Side-chain choices in a nanobody against a bacterial tetraphosphatase

A tryptophan set in a helix marks the binding site on the target, the symmetrical bis(5'-nucleosyl)-tetraphosphatase of Lachnospiraceae. The surrounding helices and loops offer a mixture of nonpolar, polar and charged side chains. The binder is a nanobody that meets this surface with its three variable loops, CDR1 to CDR3, and part of its framework. All structures and changes in binding described here are computed, not measured.

Target sequence: MKKIKKYLKKHLTKDRYHHTLGVAYTAVAMAMRYNPDTRNSNFIKKAEIAGLLHDCAKCMDNDKKLKICDQNNIPYSEFEAEHPYLLHGKVGAYIAQVKFGINDDDILQAITWHTTGHPNMSLLEKIVFIADYIEPGRRPIPELDEIRQLAFIDIDRAMEKILLNTLKYLEMKGNPIDIMTQTTYDSYVKTL

Starting nanobody: EVQLVESGGGLVQPGGSLTLSCAASGSTFKIIFMAWYRQAPGKKRELVAGINSSGGTFYADSVKGRFTISRDNAKNSVYLQMNSLRAEDTAVYYCAVLEKALATDFHWGQGTLVTVSS

Predicted complex (target, then binder):
Amino acid sequence: MKKIKKYLKKHLTKDRYHHTLGVAYTAVAMAMRYNPDTRNSNFIKKAEIAGLLHDCAKCMDNDKKLKICDQNNIPYSEFEAEHPYLLHGKVGAYIAQVKFGINDDDILQAITWHTTGHPNMSLLEKIVFIADYIEPGRRPIPELDEIRQLAFIDIDRAMEKILLNTLKYLEMKGNPIDIMTQTTYDSYVKTL
Amino acid sequence: EVQLVESGGGLVQPGGSLTLSCAASGSTFKIIFMAWYRQAPGKKRELVAGINSSGGTFYADSVKGRFTISRDNAKNSVYLQMNSLRAEDTAVYYCAVLEKALATDFHWGQGTLVTVSS
């Protein structure tokens, strides 16, 4: 943890660092609530690590993110090539692996997909995705109080509401929508 | 790299049936999601049906009750049974898969044309 926090202070803005701490500790709280084995704290530790590292590449230049992907055979879509700010998850997971020796696939997936989600997310992936949205430092957003309550009661319903609000926000701003974000929403709304 | 081979498209009359197949090869990681998308001329590519590795399925409202998705995990294959076909089902159908891997995204097939016409 000490090496990770030192890295984050160096590479993130002050506001992004504080957000990252908020996400990490929110993810820890959610992991305590949903821990599949209450006698084992490993899941809680994974949530802390994934939360701390989820945005570690957030402040990196877009050209540098693309170079890292090209140099290390990290594939990206045409959409991501046009919107390289979306690559911070993939690059962040790479940094977690090569700089901090994180080889747990669940942690790496939680970092990779924390912005868009994907169909069939693990419990840890859902926790980090939701914690990023609800952490205590968030500015007011539609239904935030309701979503914070749902996050500890019905994790899949919280996922659905976050994805819907994200899609509505992107449409209202005229921002392009990654097909992965749309697919993630569909998979949680249409499972039945 | 993952390669997707789609088959089963063709011309069919309204009310007819087709089965689409897609075999994934060259995967080095677990495939956690397989799906069929379609794209009609002048329209956006849309999800038709998806299936996760545990067997959970979901469908677009427009095909629910008419189409059935299934997968064979041993063969890394996904199937779409299309019944009661309508003219609006005419599109190029694309197979898509998602691996559980650090450095991946959707892998797309080349597409197979389905035409529903008298």

Numbering runs sequentially along each chain rather than by an antibody scheme, and residues belong to the nanobody unless assigned to the target. Each mutant is made from, and compared with, the working design, meaning the best sequence so far.

1. Changing alanine 101 to leucine in CDR3 sharply lowers predicted affinity. Ala101 makes a backbone hydrogen bond to target Gln109, whereas the mutant cannot be placed reliably on the target. Leucine has the same backbone groups, so its extra bulk is the likelier difficulty. Alanine stays.

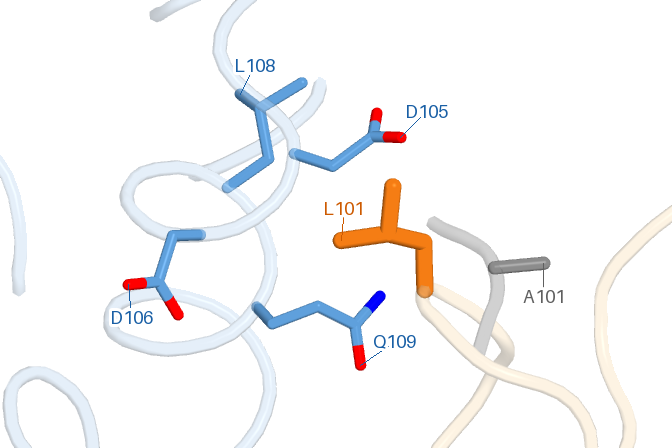
Alanine 101 (gray) to leucine (orange), overlaid on the earlier pose, with target Asp105, Asp106, Leu108 and Gln109 (blue). In every panel, a dashed line is a polar contact in that particular model; the text counts only contacts that most of the models share.

2. Mutating threonine 104 to serine gives a binder likely on par with the working design. Either CDR3 side chain only grazes target Pro75, Lys90 and Trp113. Serine keeps the hydroxyl and gives up a methyl group that apparently contributes little. The mutation is not carried forward.

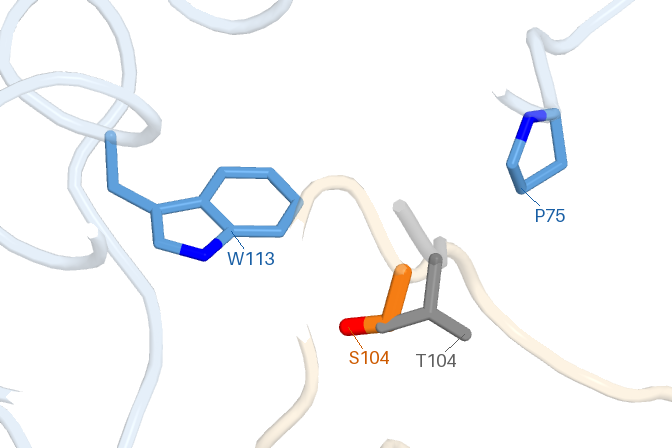
Threonine 104 to serine, with target Pro75 and Trp113.

3. For lysine 100 to serine, the predicted binding outlook is strongly negative. Lys100 in CDR3 lies against target Gln109, and the mutant has no dependable binding geometry. The long hydrocarbon stem of lysine may supply a packing surface that serine cannot, and lysine is retained.

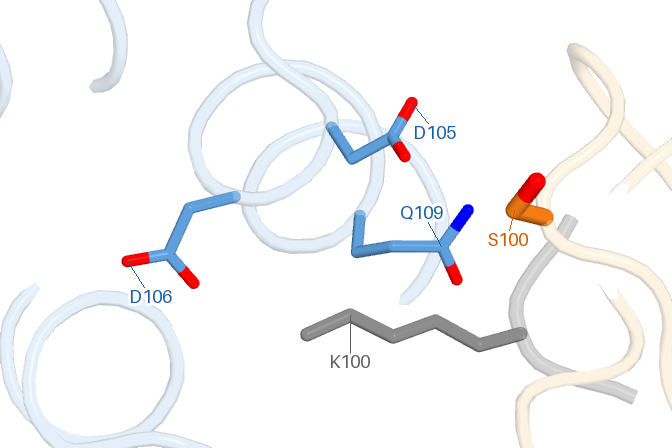
Lysine 100 to serine, with target Asp105, Asp106 and Gln109.

4. The mutation of isoleucine 32 to phenylalanine is predicted to be strongly affinity-reducing. The backbone of Ile32, in CDR1, hydrogen-bonds to target Asn120. With phenylalanine the nanobody's placement becomes uncertain, perhaps because the broad ring cannot fit so near the target loop. Isoleucine remains.

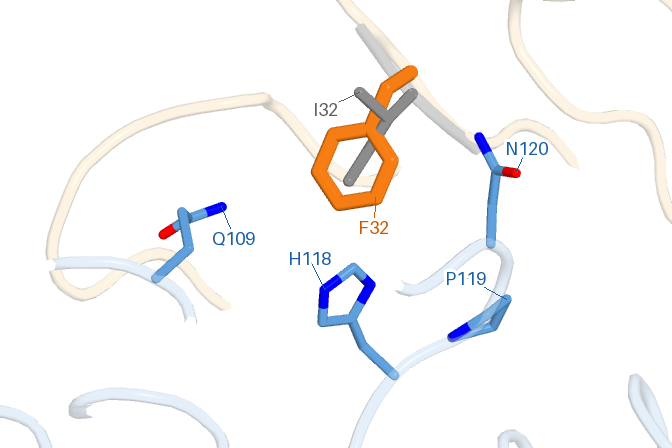
Isoleucine 32 to phenylalanine, with target Gln109, His118, Pro119 and Asn120.

5. Changing phenylalanine 58 to histidine is expected to reduce binding greatly. Phe58 in CDR2 rests on target Asp186, Ser187 and Lys190, while the mutant yields no convincing complex. A smaller, more polar ring seems a poor cover for this stretch of helix, and the mutation is dropped.

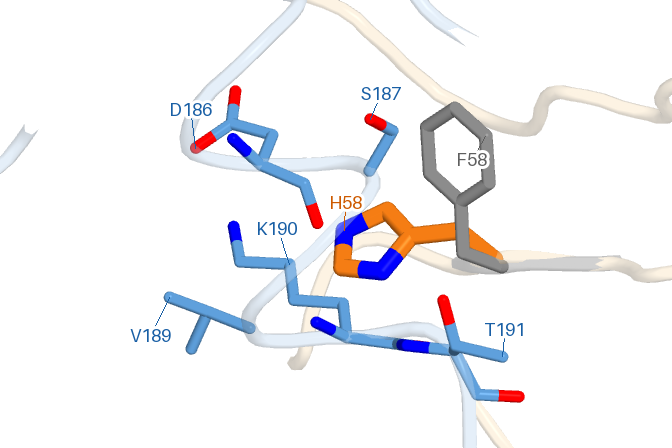
Phenylalanine 58 to histidine, overlaid on the earlier pose, with target Asp186, Ser187 and Lys190.

6. After mutation of serine 54 to aspartate, modelled binding is much stronger. Neither residue holds a persistent target contact from this CDR2 position, although Phe58 now also reaches target Pro119. Aspartate might influence loop shape or longer-range electrostatics, but the contacts do not establish a cause. This mutant becomes the working design.

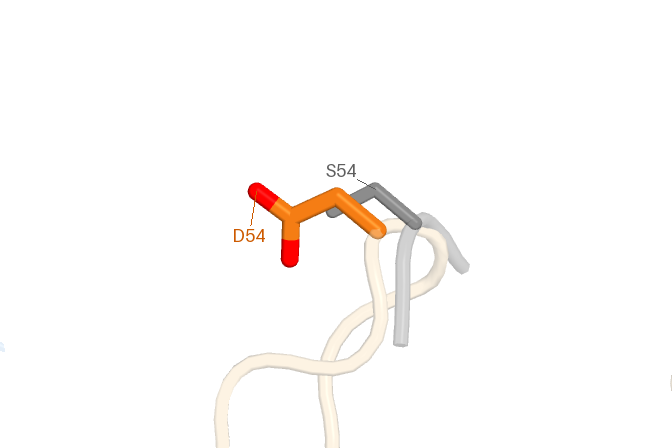
Serine 54 to aspartate, with no target residue close enough to draw.

7. Changing threonine 104 to serine, now alongside Asp54, leaves computed affinity about level. Serine still brushes target Pro75, Lys90 and Trp113 but lacks threonine's faint contact with target Gln109. The methyl group again appears dispensable, and the working design is unchanged.

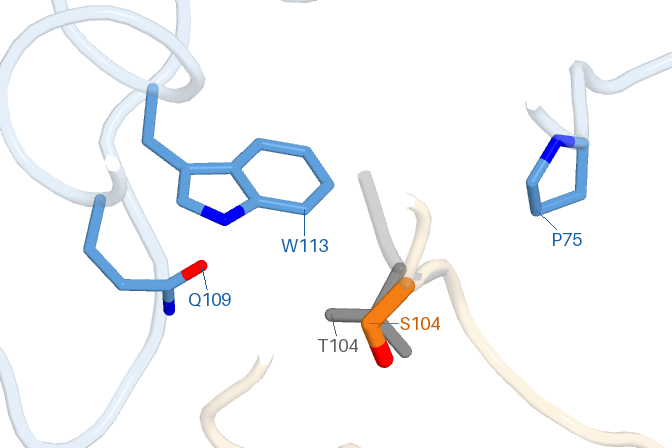
Threonine 104 to serine, with target Pro75, Gln109 and Trp113.

8. Mutating tyrosine 59 to isoleucine gives a binder predicted to be looser. Neither CDR2 residue engages the target consistently, but neighboring Phe58 loses its contact with target Pro119. The effect may be indirect, with tyrosine helping to position that ring. Tyrosine is kept.

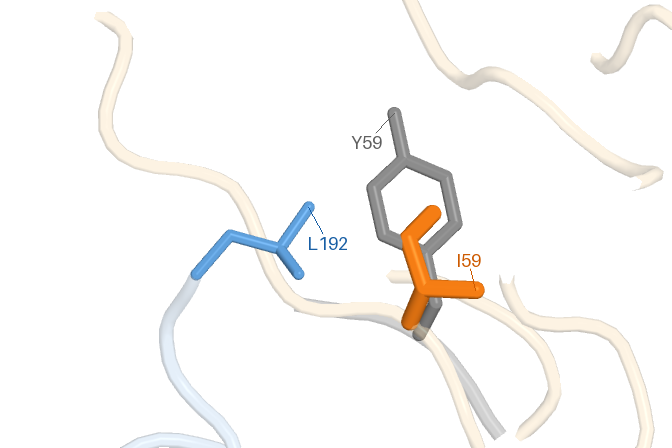
Tyrosine 59 to isoleucine, with target Leu192.

9. For leucine 98 to asparagine, the computed outlook is far poorer. Leu98 in CDR3 nestles against target His118 and Met180, and the mutant has no well-defined position on the target. Asparagine is similar in size, which suggests that the cost lies in burying a polar amide. Leucine stays.

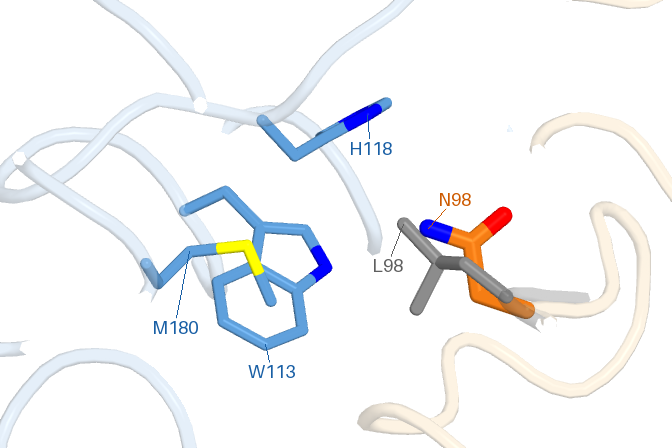
Leucine 98 to asparagine, overlaid on the earlier pose, with target Trp113, His118 and Met180.

10. The mutation of asparagine 52 to tyrosine is modelled as strongly affinity-reducing. Asn52 in CDR2 sits against target Asn120, and no trustworthy arrangement emerges with tyrosine. The much larger ring probably crowds this close approach, and the mutant is set aside.

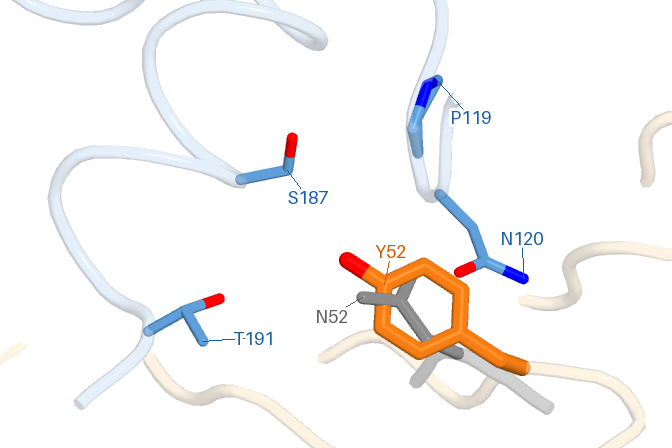
Asparagine 52 to tyrosine, with target Pro119, Asn120, Ser187 and Thr191.

11. Changing phenylalanine 58 to asparagine is predicted to weaken binding severely. The ring spans target Pro119, Asp186 and Ser187, and without it the complex cannot be modelled with confidence. Together with the histidine mutant, this suggests a need for a broad nonpolar face. Phenylalanine is retained.

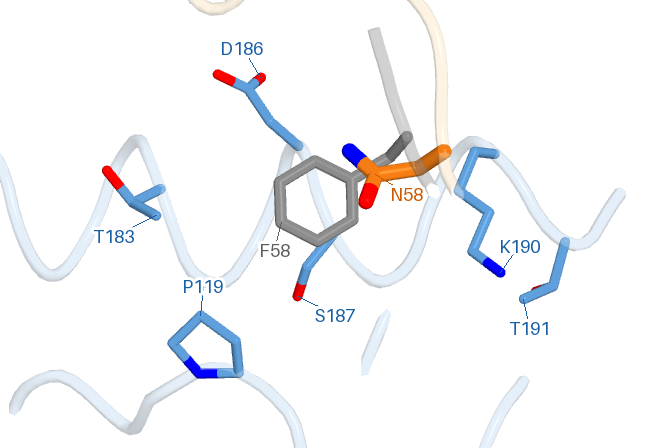
Phenylalanine 58 to asparagine, with target Pro119, Asp186, Ser187 and Lys190.

12. After mutation of aspartate 105 to leucine in CDR3, expected binding is much weaker. The nanobody's Asp105 forms a salt bridge with target Lys90 while lying near the like-charged target Glu80. Leucine instead leans on target Pro75 and Tyr76. Elsewhere, Ala101 regains its backbone hydrogen bond to target Gln109, Ala103 meets target Pro75, and Phe58 leaves target Pro119. The new contacts and the relief of repulsion apparently cannot repay the lost salt bridge. Aspartate remains.

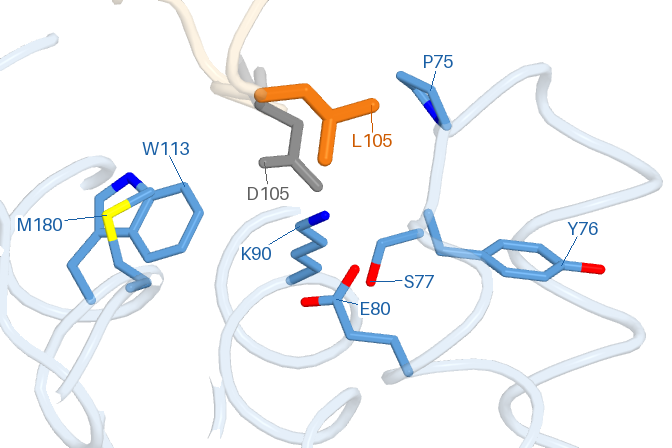
Nanobody aspartate 105 to leucine, with target Pro75, Tyr76, Glu80 and Lys90.

13. Changing alanine 101 to isoleucine brings a steep decline in predicted affinity. Both the working design's alanine and the isoleucine merely skim target Gln109, but the mutant loses the contact between Phe58 and target Pro119. A bulky, branched residue may disturb CDR3 and shift the nanobody's seating. The mutation is dropped.

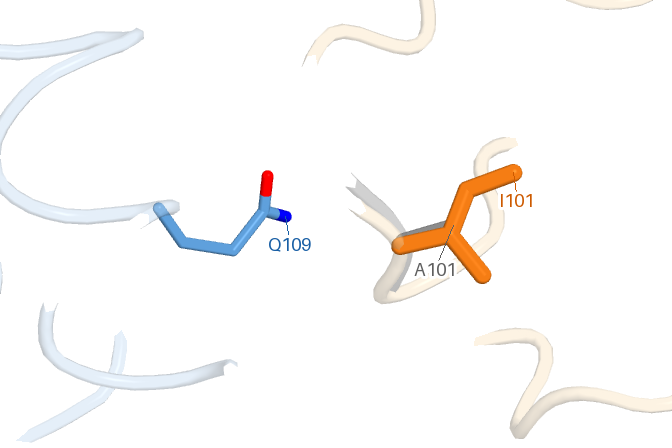
Alanine 101 to isoleucine, with target Gln109.

14. Mutating alanine 101 to methionine gives a binder computed to be looser. Contact with target Gln109 stays marginal, Thr104 settles against target Trp113, and Phe58 again parts from target Pro119. Flexible, unbranched methionine may be easier to accommodate than leucine or isoleucine, but alanine outranks all three and stays.

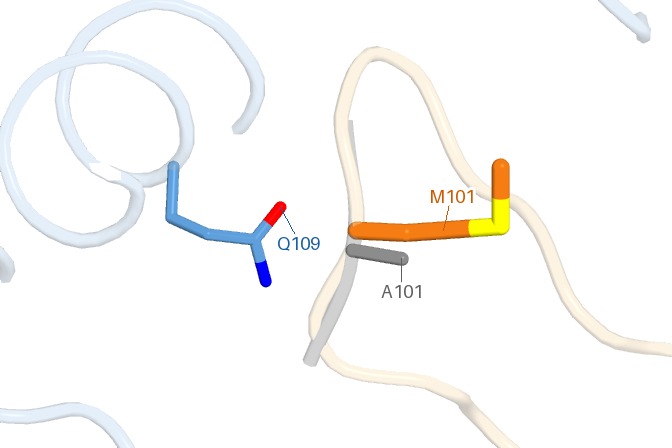
Alanine 101 to methionine, with target Gln109.

15. For serine 53 to asparagine, the modelled outlook is negative. Both residues hydrogen-bond to target Asn120, yet the mutant lacks the packing of Phe58 against target Pro119. Making the same bond with a longer side chain may displace CDR2. Serine is kept.

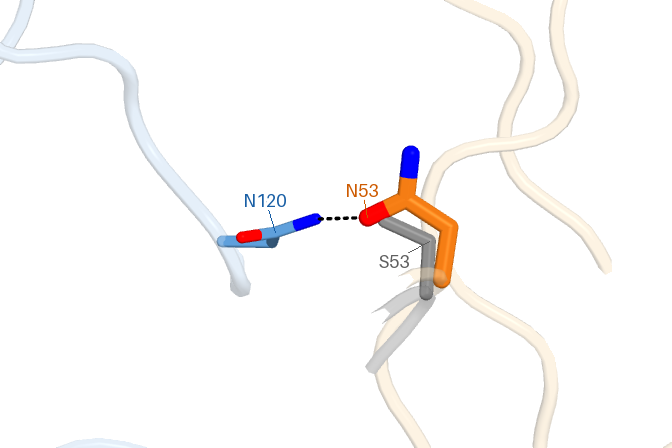
Serine 53 to asparagine, with target Asn120.

16. The mutation of phenylalanine 106 to leucine is predicted to be affinity-enhancing. Phe106 in CDR3 contacts target Met180 and Thr183, and leucine keeps only the methionine. Framework Trp108 also loses target Ile179. However, Ile32 now presses against target His118 and Asn120, and framework Asp61 gains a salt bridge to target Lys190. The smaller hydrophobic residue may let the nanobody settle more closely elsewhere. The mutation is carried forward.

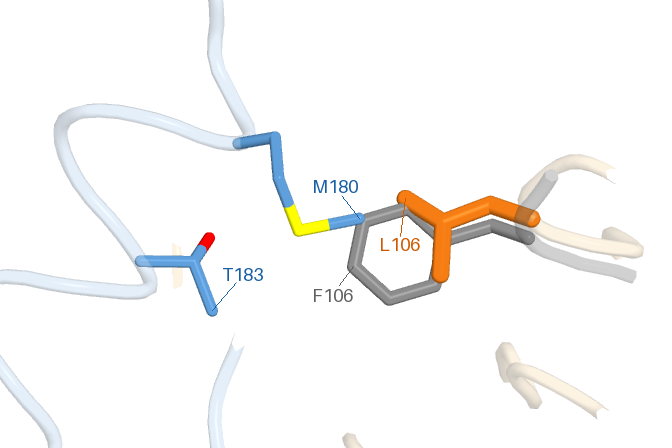
Phenylalanine 106 to leucine, with target Met180 and Thr183.

The best design of the series combines serine 54 to aspartate with phenylalanine 106 to leucine, and its predicted binding is far better than that of the starting nanobody. Its interface is modelled with confidence.

Final nanobody: EVQLVESGGGLVQPGGSLTLSCAASGSTFKIIFMAWYRQAPGKKRELVAGINSDGGTFYADSVKGRFTISRDNAKNSVYLQMNSLRAEDTAVYYCAVLEKALATDLHWGQGTLVTVSS

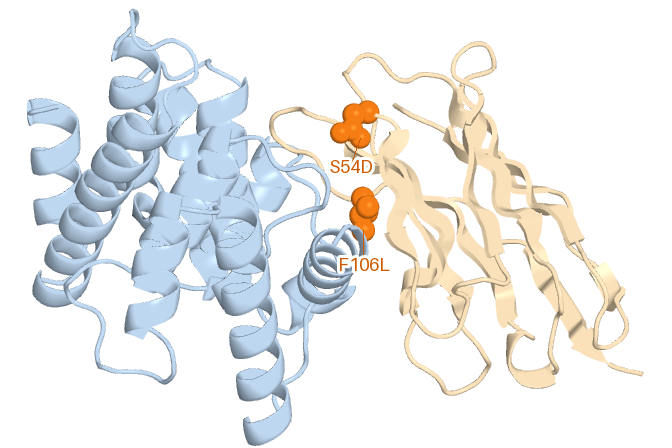
The final complex, with the target pale blue, the nanobody pale orange, and the Asp54 and Leu106 side chains as orange spheres.

Against this target, the predictions favor nonpolar side chains of well-matched size: Phe58 across target Pro119, Asp186 and Ser187, Leu98 beside target Trp113 and His118, and leucine rather than phenylalanine at position 106 against target Met180. Around target Asn120 they prefer Ile32, Asn52 and Ser53 to the larger replacements tried. They also favor the long Lys100 beside target Gln109, a small residue at 101, an acid at 105 facing target Lys90, and aspartate at 54, although its role is unexplained. Position 104 accepts either threonine or serine. Phe33, Tyr37, Arg45, Leu47, Asp61, Leu102 and Ala103 complete the interface, but no mutant tests them.

The predictions disfavor polar replacements at 58 and 98, added bulk at 32, 52, 53 and 101, and trading the salt bridge at 105 for nonpolar packing. They also argue for preserving the surroundings of Phe58, including Tyr59, since loss of its contact with target Pro119 repeatedly accompanies weaker computed binding.